# Side chains at the interface: a minibinder for a Crp/Fnr family regulator

The target is a bacterial Crp/Fnr family transcriptional regulator, possibly a single domain of it: MAVNLDSLKSLPYFSGLSESVLLSVNQHVFEKKAERGEILVFEGEPAETLYFVVAGVVKVFKTSADGKEQIYRIIRPGDSFNDVPILADGVNLASAAAMSAVVLNGIKKKDLEAVSREYPQVALNIIKVLSLRVEELVSLVEDFSFRRVSGRVAKILLEHTGNGGGERPRLTQQEMAAMIGTAREMVGRSFRSLEEEGAIRIERNRIIIVNQEILKKIAGITG

The starting design is a 65-residue minibinder: SLSFAEFFMLFLKNNYTSKQIKQIFYAGYDEDDDLDEDDLDKYPINFDGIIKNLAKFLLYLEQFV

Here is the predicted structure of the unmutated complex.
């Protein structure tokens, strides 16, 4: 039952709390010990417990239909797992198992909810953590989408500029956007990015390939 | 490009009605109340609703990464 307050303070969910609030939160925190190979959460079951690793190492993994494990994360002391499924009121997205002897601290979903209602700073900490992670993911999603569009733009440019024979009309940004399935603004952004990387030069109504090898690399064309 | 708030609002609009979105942000909100929209400040912030839906949005975004 009694857990180290320093372990609790290390988690962003409980940062900046007074000692009296931390002691109150700590009343809901329990210790769990597990041996190597012990399953801590099962994929697909209701998410009920947020865990923090105090000692040892935990793997987070999925098992395919043929029994192969794919490890998604390794959780080390000072880190938590199973937090997002708990907060989303959902199911465990993956299984977790001890890779060594482990010491965990845990808090049940209902207790975390009660603490966040009683102490608004806890709710604000949770919102901050989630917002920062969402902001990072939005940036990654935009970056992946932009890289995909840039690759398709580069491929179209190689096909319509570098292969000679100019009977085909030049493609507008709007036409390229329609071909790729994206917004015209993304195509325009791609042109500027390709120019910044030294692959093309933009002159009024035309695109000039400056370095075909850079353009091929961005298009994903090797050899 | 769209900000975090704009993407989150689009996610909410794709999953909820306008009334439900207000209930997500404002505890105890009921459209049957005889209140105009300028009086939303009287409702407490619904931290539980915001947290749950931010977590759901995070899970949604992870599908694309």
């Amino acid at each position: 039952m009694a857990v180290n307050l320093d372990s609790l303070k290390s988690l962003p969910y409980f940062s900046g709390l007074s000692e009296s609030v931390l002691l109150s939160v700590n009343q809901h925190v329990f210790e769990k010990k597990a041996e190597r190979g012990e399953i801590l959460v099962f994929e697909g079951e209701p998410a009920e417990t947020l865990y923090f690793v105090v000692a040892g190492v935990v793997k987070v993994f999925k098992t395919s239909a043929d029994g192969k494990e794919q490890i998604y994360r390794i959780i080390r002391p000072g880190d938590s797992f199973n937090d997002v499924p708990i907060l989303a009121d959902g199911v465990n997205l993956a299984s977790a198992a001890a890779m060594s002897a482990v010491v965990l601290n845990g808090i049940k979903k209902k207790d975390l909810e009660a603490v966040s209602r009683e102490y608004p700073q806890v709710a604000l900490n949770i919102i901050k953590v989630l917002s920062l992670r969402v902001e990072e993911l939005v940036s990654l999603v935009e970056d992946f989408s932009f890289r995909r569009v840039s690759g398709r733009v580069a491929k179209i440019l190689l096909e319509h500029t570098g292969n000679g024979g100019g009977e085909r009309p030049r493609l507008t940004q709007q036409e390229m956007a329609a071909m790729i399935g994206t917004a015209r603004e993304m195509v325009g952004r791609s042109f500027r990015s390709l120019e910044e990387e030294g692959a093309i030069r933009i002159e009024r109504n035309r695109i000039i390939i400056v370095n075909q090898e850079i353009l091929k690399k961005i298009a994903g064309i090797t050899g | 490009s769209l900000s975090f708030a704009e993407f989150f609002m689009l996610f909410l609009k794709n999953n909820y009605t306008s009334k439900q979105i207000k209930q997500i942000f404002y505890a105890g909100y009921d459209e049957d109340d005889d209140l105009d929209e300028d009086d939303l400040d009287k409702y407490p912030i619904n931290f539980d609703g915001i947290i749950k839906n931010l977590a759901k949005f995070l899970l949604y975004l992870e599908q694309f990464v």

The target's site is mostly helical. Its nonpolar residues include Val84, Leu87, Ile127, Leu130, Val134 and Leu137, and its charged ones include Asp89, Arg117, Arg133 and Glu142. The binder lays its third helix along this surface, with further contacts from its first helix.

Every structure and outcome here is a computed prediction, untested by experiment. Each mutant is made from, and compared with, the best design so far, which we call the working design.

## 1. F47Y and L54F

In the binder's third helix, Phe47 rests against the target's Ala123, Leu124 and Ile127, and Leu54 against its Ile127 and Leu130. Do F47Y and L54F make the binder stick better?

Result: No, predicted binding is worse, and the starting design stays. The mutant has no reliable placement on the target. A ring at 54 may crowd the space that leucine fills, but this pair cannot separate the two changes.

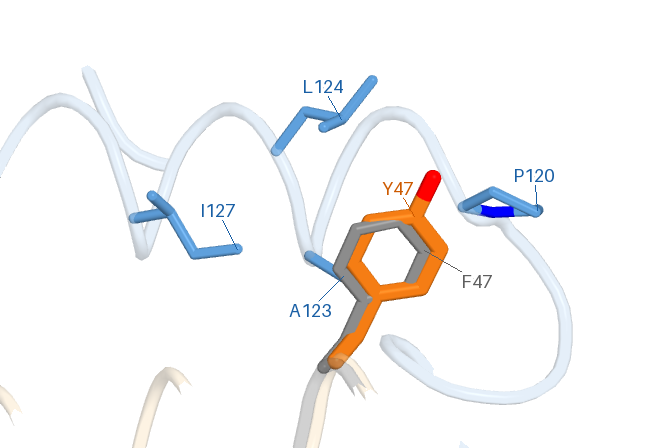
F47Y, with the old side chain gray, the new one orange, and the target's Pro120, Ala123, Leu124 and Ile127 blue. The close-ups each come from a single predicted structure, whose polar contacts are dashed; the text follows the consensus of the predictions, so the two can differ.

## 2. L54M and L61W

Binder Leu54 meets target Ile127 and Leu130, while binder Leu61, two turns along, meets target Val134, Leu137 and Val138. Would you expect L54M with L61W to improve, impair or maintain binding?

Result: The pair is predicted to impair it and is dropped. No dependable contacts emerge. Methionine is more flexible than leucine and tryptophan much larger, so either could disturb the fit.

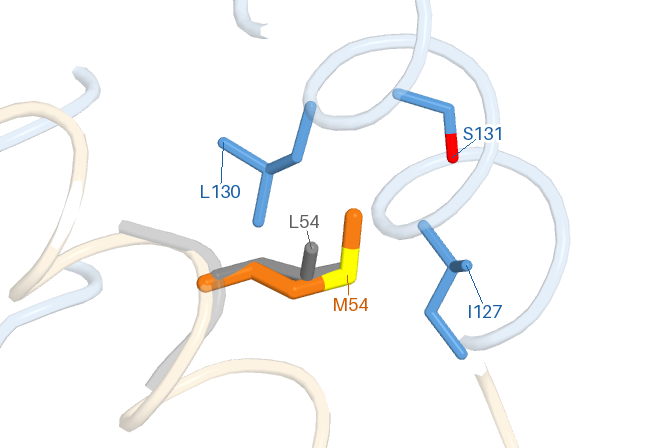
L54M beside the target's Ile127, Leu130 and Ser131.

## 3. I51W and L54I

Binder Ile51 nestles among target Leu87, Ala123, Ile126 and Ile127, the last shared with binder Leu54. How would you characterise the impact of I51W and L54I on the bound state?

Result: The modelled bound state is destabilised, and its geometry is uncertain. Tryptophan may be too large for the hollow at 51, though moving the branch point at 54 could also matter.

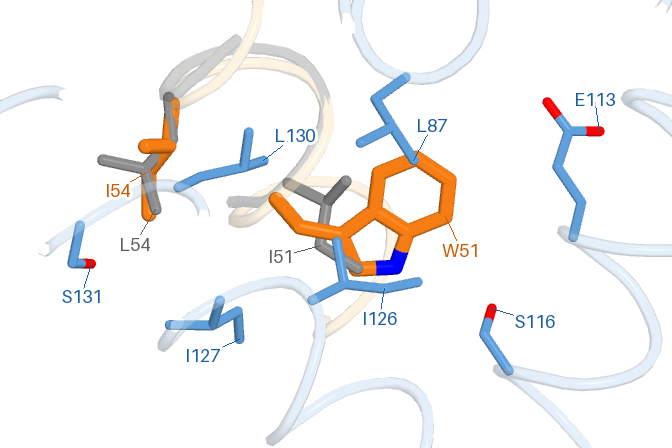
I51W and L54I among target residues including Leu87, Ile126, Ile127 and Leu130.

## 4. K52Y and K56T

The binder's Lys52 and Lys56 both touch Ala88 from the third helix, and Lys52 forms a salt bridge with the next target residue, Asp89. Are K52Y and K56T a gain, a loss or a wash?

Result: A predicted loss, with no clear binding arrangement. Tyrosine has no positive charge to offer Asp89, and threonine is less suited to a helix than lysine. Either cost is plausible.

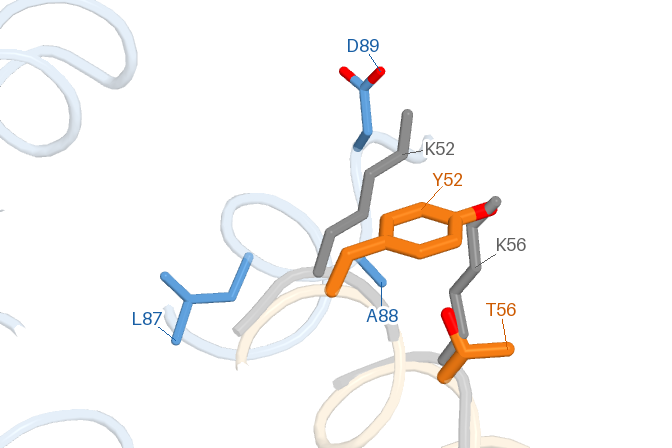
K52Y and K56T near the target's Leu87, Ala88 and Asp89.

## 5. L54F and E62D

Binder Leu54 lies against target Ile127 and Leu130. Late in the same helix, Glu62 makes a salt bridge to target Arg133 and touches Leu137. Does the mutant with L54F and E62D retain, exceed or fall short of the working design's binding?

Result: It is predicted to fall short, and its position on the target is unresolved. Aspartate keeps the charge but may be too short to reach Arg133. L54F, also present in the first mutant, is another suspect.

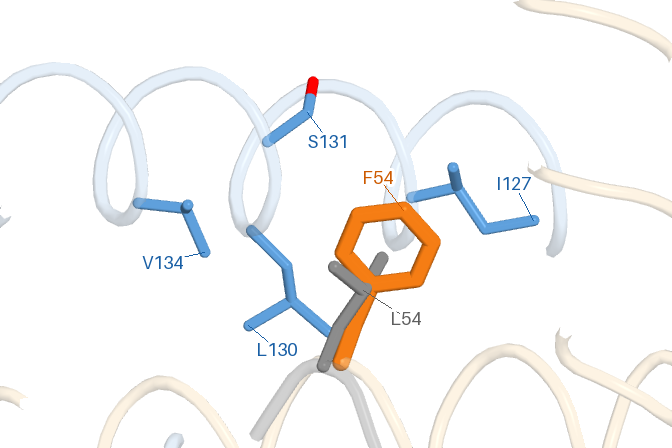
L54F with the target's Ile127, Leu130, Ser131 and Val134.

## 6. L2K and L61W

Leu2, in the binder's opening loop, only grazes target Glu142, whereas binder Leu61 sits against target Val134, Leu137 and Val138. Are L2K and L61W likely to gain or lose affinity?

Result: The mutant is expected to lose affinity, and no trustworthy complex emerges. Since Leu2 makes so little contact, the bulky tryptophan is the likelier cause, though it is not isolated here.

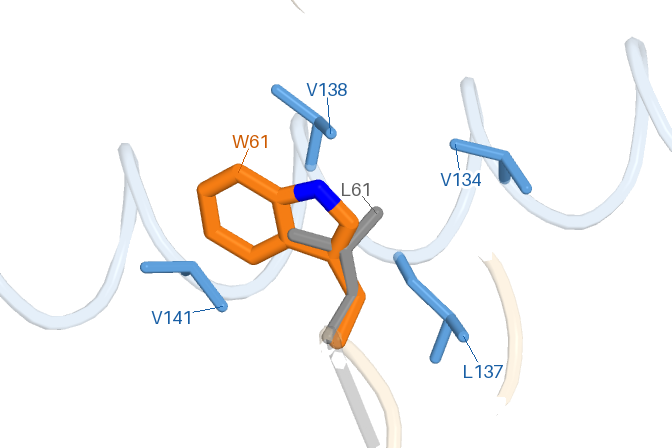
L61W facing the target's Val134, Leu137, Val138 and Val141.

## 7. A55Y and K56L

Midway along the binder's third helix, Ala55 touches target Leu87 and Ala88, and its neighbour Lys56 also touches Ala88. Do A55Y and K56L help the binder hold on?

Result: No, predicted binding is far worse, and the binder cannot be placed with confidence. An alanine in contact suggests a close approach with little room for tyrosine, but the loss of Lys56 may contribute.

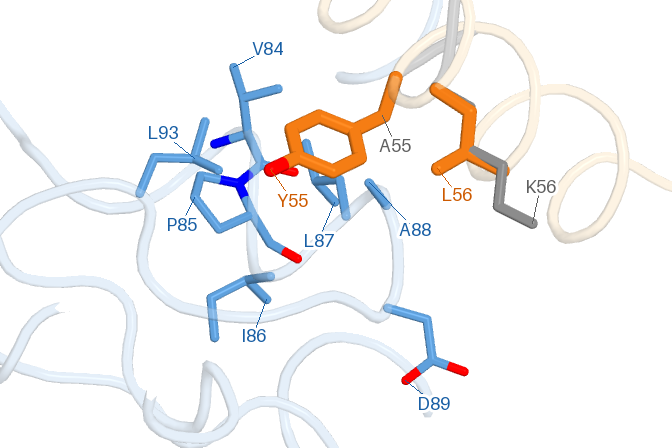
A55Y and K56L laid onto the working design's pose, near target residues including Val84, Leu87, Ala88 and Leu93.

## 8. L54V and L61F

Binder Leu54 covers target Ile127 and Leu130, and binder Leu61 covers target Val134, Leu137 and Val138. What do L54V and L61F, one smaller and one larger, do to the bound state?

Result: The computed bound state is strongly destabilised, leaving no reliable contacts to inspect. Valine may leave a gap while phenylalanine crowds its neighbours. Staying hydrophobic does not appear to be enough.

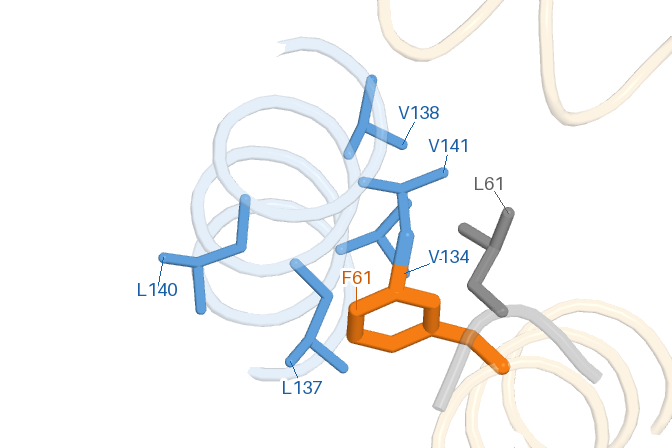
L61F among the target's Val134, Leu137, Val138, Leu140 and Val141.

## 9. F7R and F64Q

Phe7, in the binder's first helix, leans on target Val138 and Glu142. Phe64, ending its third helix, leans on target Val141. What of F7R with F64Q: gain, loss or wash?

Result: A predicted wash, so the starting design remains the working design. Arg7 keeps the old contacts and adds a salt bridge to Glu142, while Gln64 still touches Val141. Both changes may be neutral, or one may offset the other.

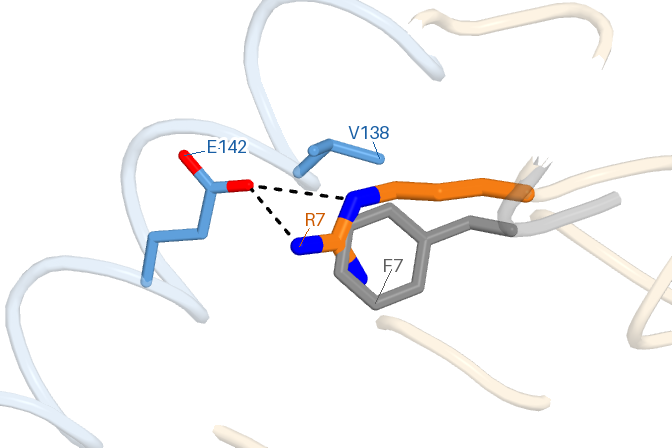
F7R beside the target's Val138 and Glu142.

## 10. L2V and F47V

Binder Leu2 brushes target Glu142, and binder Phe47 spans target Ala123, Leu124 and Ile127. With L2V and F47V, does binding match, exceed or fall short of the working design's?

Result: Predicted binding falls short, with no settled pose. Valine probably cannot cover the patch that the ring spans, although an effect from position 2 is not excluded.

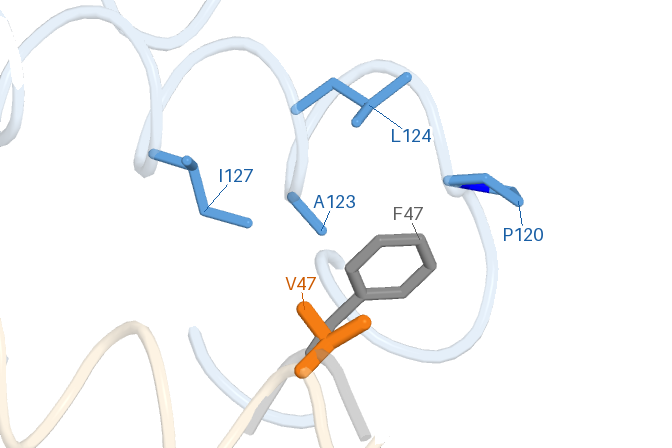
F47V with the target's Pro120, Ala123, Leu124 and Ile127.

## 11. K56W

Binder Lys56 touches only Ala88 on the target. Is K56W likely to raise or lower affinity?

Result: It is expected to lower affinity, and the binder's placement becomes uncertain. So modest a contact does not readily explain the loss. Perhaps a flexible, charged side chain suits this spot better than a large ring.

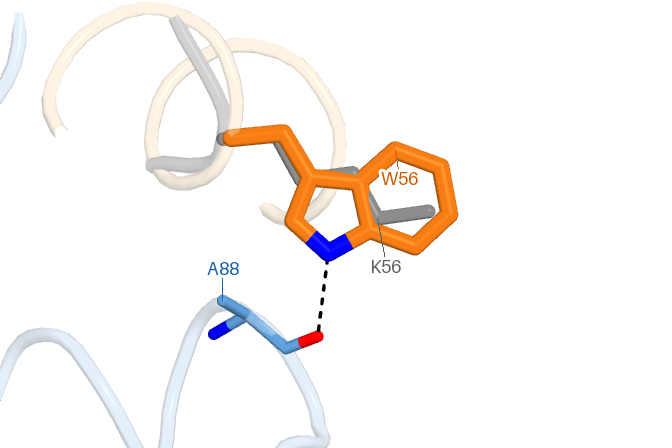
K56W next to the target's Ala88.

## 12. L58I

Leu58, in the binder's third helix, sits among target Val84, Arg133, Val134 and Leu137. Does L58I, which swaps one isomer for another, make the binder stick better?

Result: Yes, predicted binding improves greatly, and this becomes the working design. Ile58 keeps those contacts and also reaches target Leu130, while binder Leu61 loses touch with target Val138. Branching closer to the backbone probably fits this pocket more snugly.

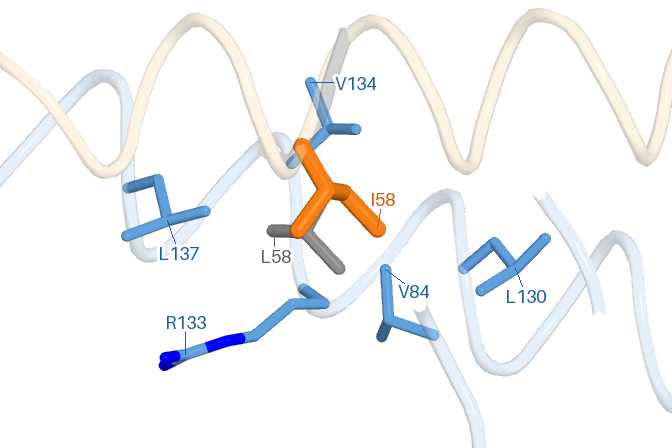
L58I amid the target's Val84, Leu130, Arg133, Val134 and Leu137.

## 13. L61F

In the new working design, binder Leu61 rests on target Leu137. Does L61F improve, impair or maintain binding?

Result: It is predicted to impair binding severely, with no credible pose, so Leu61 stays. Here the change stands alone. Every mutant with an aromatic ring at 61 has fared badly, which suggests that space is limited.

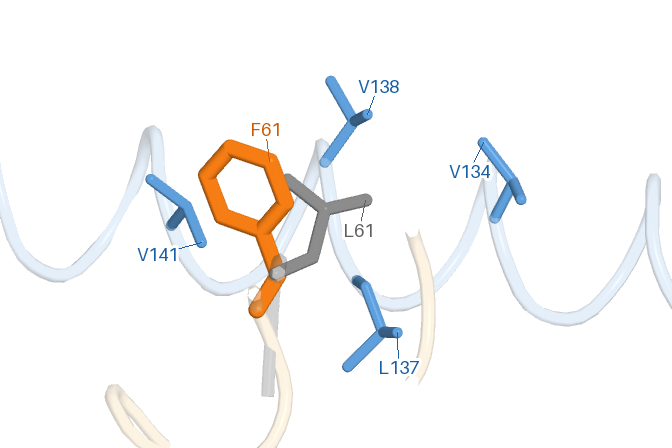
L61F opposite the target's Val134, Leu137, Val138 and Val141.

## 14. F7R and L59I

Binder Phe7 now touches target Val138, and Leu59, in the binder's third helix, touches target Val84 and Leu93. How do F7R and L59I affect the bound state?

Result: The modelled bound state is stabilised, and both changes join the working design. Arg7 keeps Val138 and forms a salt bridge with target Glu142, Ile59 keeps leucine's partners, and binder Leu61 regains target Val138. Charge pairing or better packing could be responsible. F7R brought no net gain alongside F64Q, so we cannot simply credit the salt bridge.

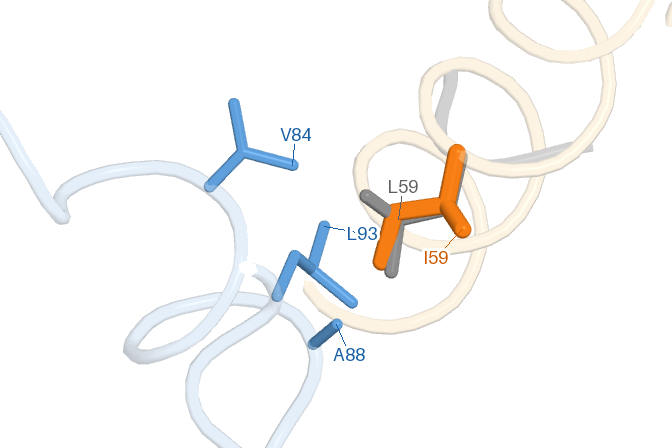
L59I near the target's Val84, Ala88 and Leu93.

## 15. F4P and D48L

Phe4, early in the binder's first helix, contacts target Ser131, Val134 and Glu135. Asp48, in its third, forms a salt bridge with target Arg117. F4P with D48L: gain, loss or wash?

Result: A predicted gain, and both are carried forward. Pro4 touches target Glu135 and Val138, while Leu48 gives up the salt bridge and lies against target Glu113 and Arg117. Proline is often tolerated at the start of a helix, and leucine can pack along the carbon stems of charged side chains. Either change may supply the benefit.

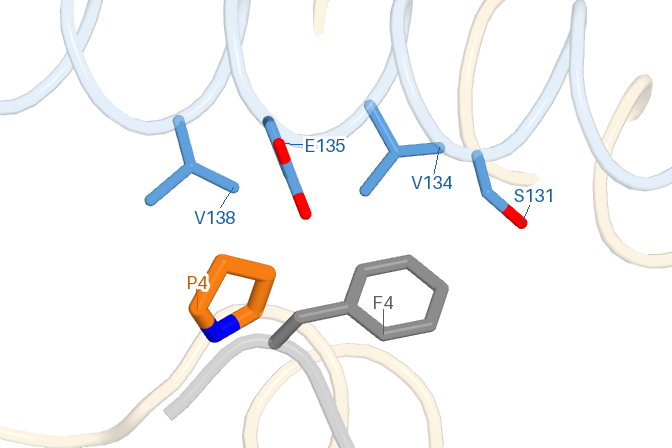
F4P with the target's Ser131, Val134, Glu135 and Val138.

## 16. I50G

Ile50, in the binder's third helix, touches only target Ile127. Does the I50G mutant retain, exceed or fall short of the working design's binding?

Result: It is predicted to fall far short, with no well-defined complex, so Ile50 stays. Glycine removes the side chain and loosens the backbone, so the damage may extend to the helix itself.

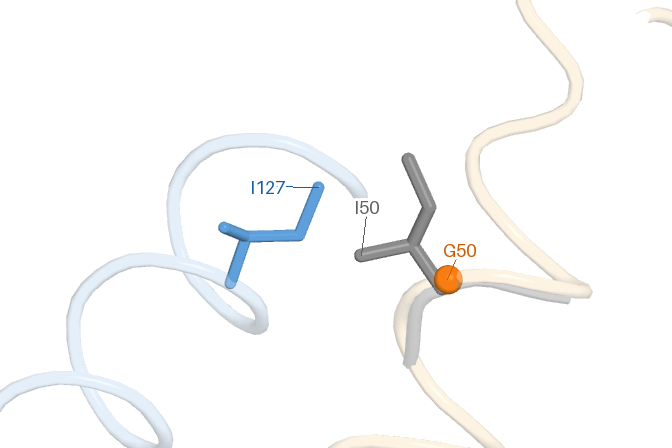
I50G beside the target's Ile127.

## 17. F47Y

Binder Phe47 still lies across target Ala123, Leu124 and Ile127. Is F47Y on its own likely to gain or lose affinity?

Result: Likely neither, as predicted affinity holds, and the working design keeps Phe47. Tyr47 has the same partners, suggesting that the ring matters and the hydroxyl is tolerated. This points to L54F as the trouble in the first mutant, although the background has since changed.

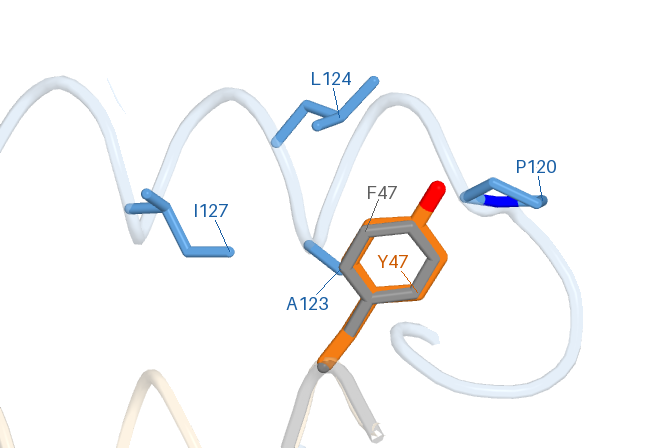
F47Y against the target's Pro120, Ala123, Leu124 and Ile127.

## 18. R7H

Binder Arg7 touches target Val138 and pairs with target Glu142. Would R7H improve, impair or maintain binding?

Result: It is predicted to maintain binding, and Arg7 stays. His7 keeps Val138 and hydrogen-bonds to Glu142, while binder Pro4 loses target Val138 and binder Leu61 loses target Val134. A hydrogen bond seems to serve about as well as a salt bridge here.

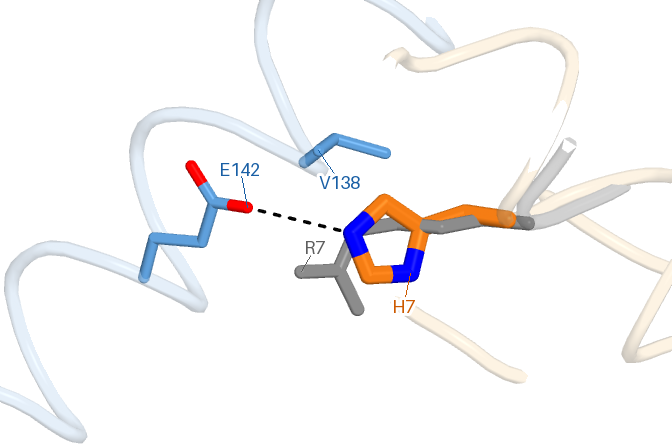
R7H facing the target's Val138 and Glu142.

## What this target wants from a binder

The best design carries F4P, F7R, D48L, L58I and L59I. It has a confidently modelled interface and is predicted to bind far better than the start.

Its sequence is: SLSPAERFMLFLKNNYTSKQIKQIFYAGYDEDDDLDEDDLDKYPINFLGIIKNLAKFIIYLEQFV

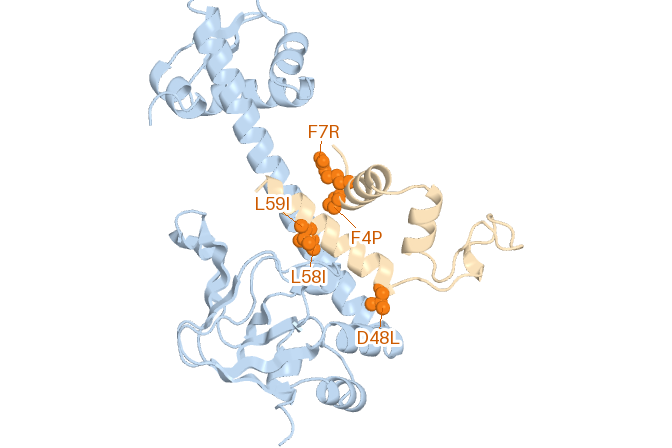
The whole final complex, with the target pale blue, the binder pale orange and side chains that differ from the start as orange spheres.

The predictions favor a third helix whose nonpolar face closely matches the target's surface. The clearest preference is isoleucine over leucine at binder position 58, where it reaches target Leu130. They also favor leucine at 61, isoleucine at 50, and phenylalanine or tyrosine at 47. Binder Ile51, Leu54 and Ala55 look worth keeping, though they were changed only in pairs.

Around this face, the favored design pairs binder Lys52, Glu62 and Arg7 with target Asp89, Arg133 and Glu142 respectively, and histidine also serves at 7. Not every salt bridge appears necessary, since binder Leu48 replaces one. Its benefit is seen only together with Pro4, just as Ile59's is seen only with Arg7.

The predictions argue against aromatic rings at binder positions 56 and 61 and glycine at 50. Less directly, they discourage rings at 51, 54 and 55, a small side chain at 47, removing the charge at 52 and shortening the acid at 62. Along the middle of this interface, they favor the right shape over added bulk.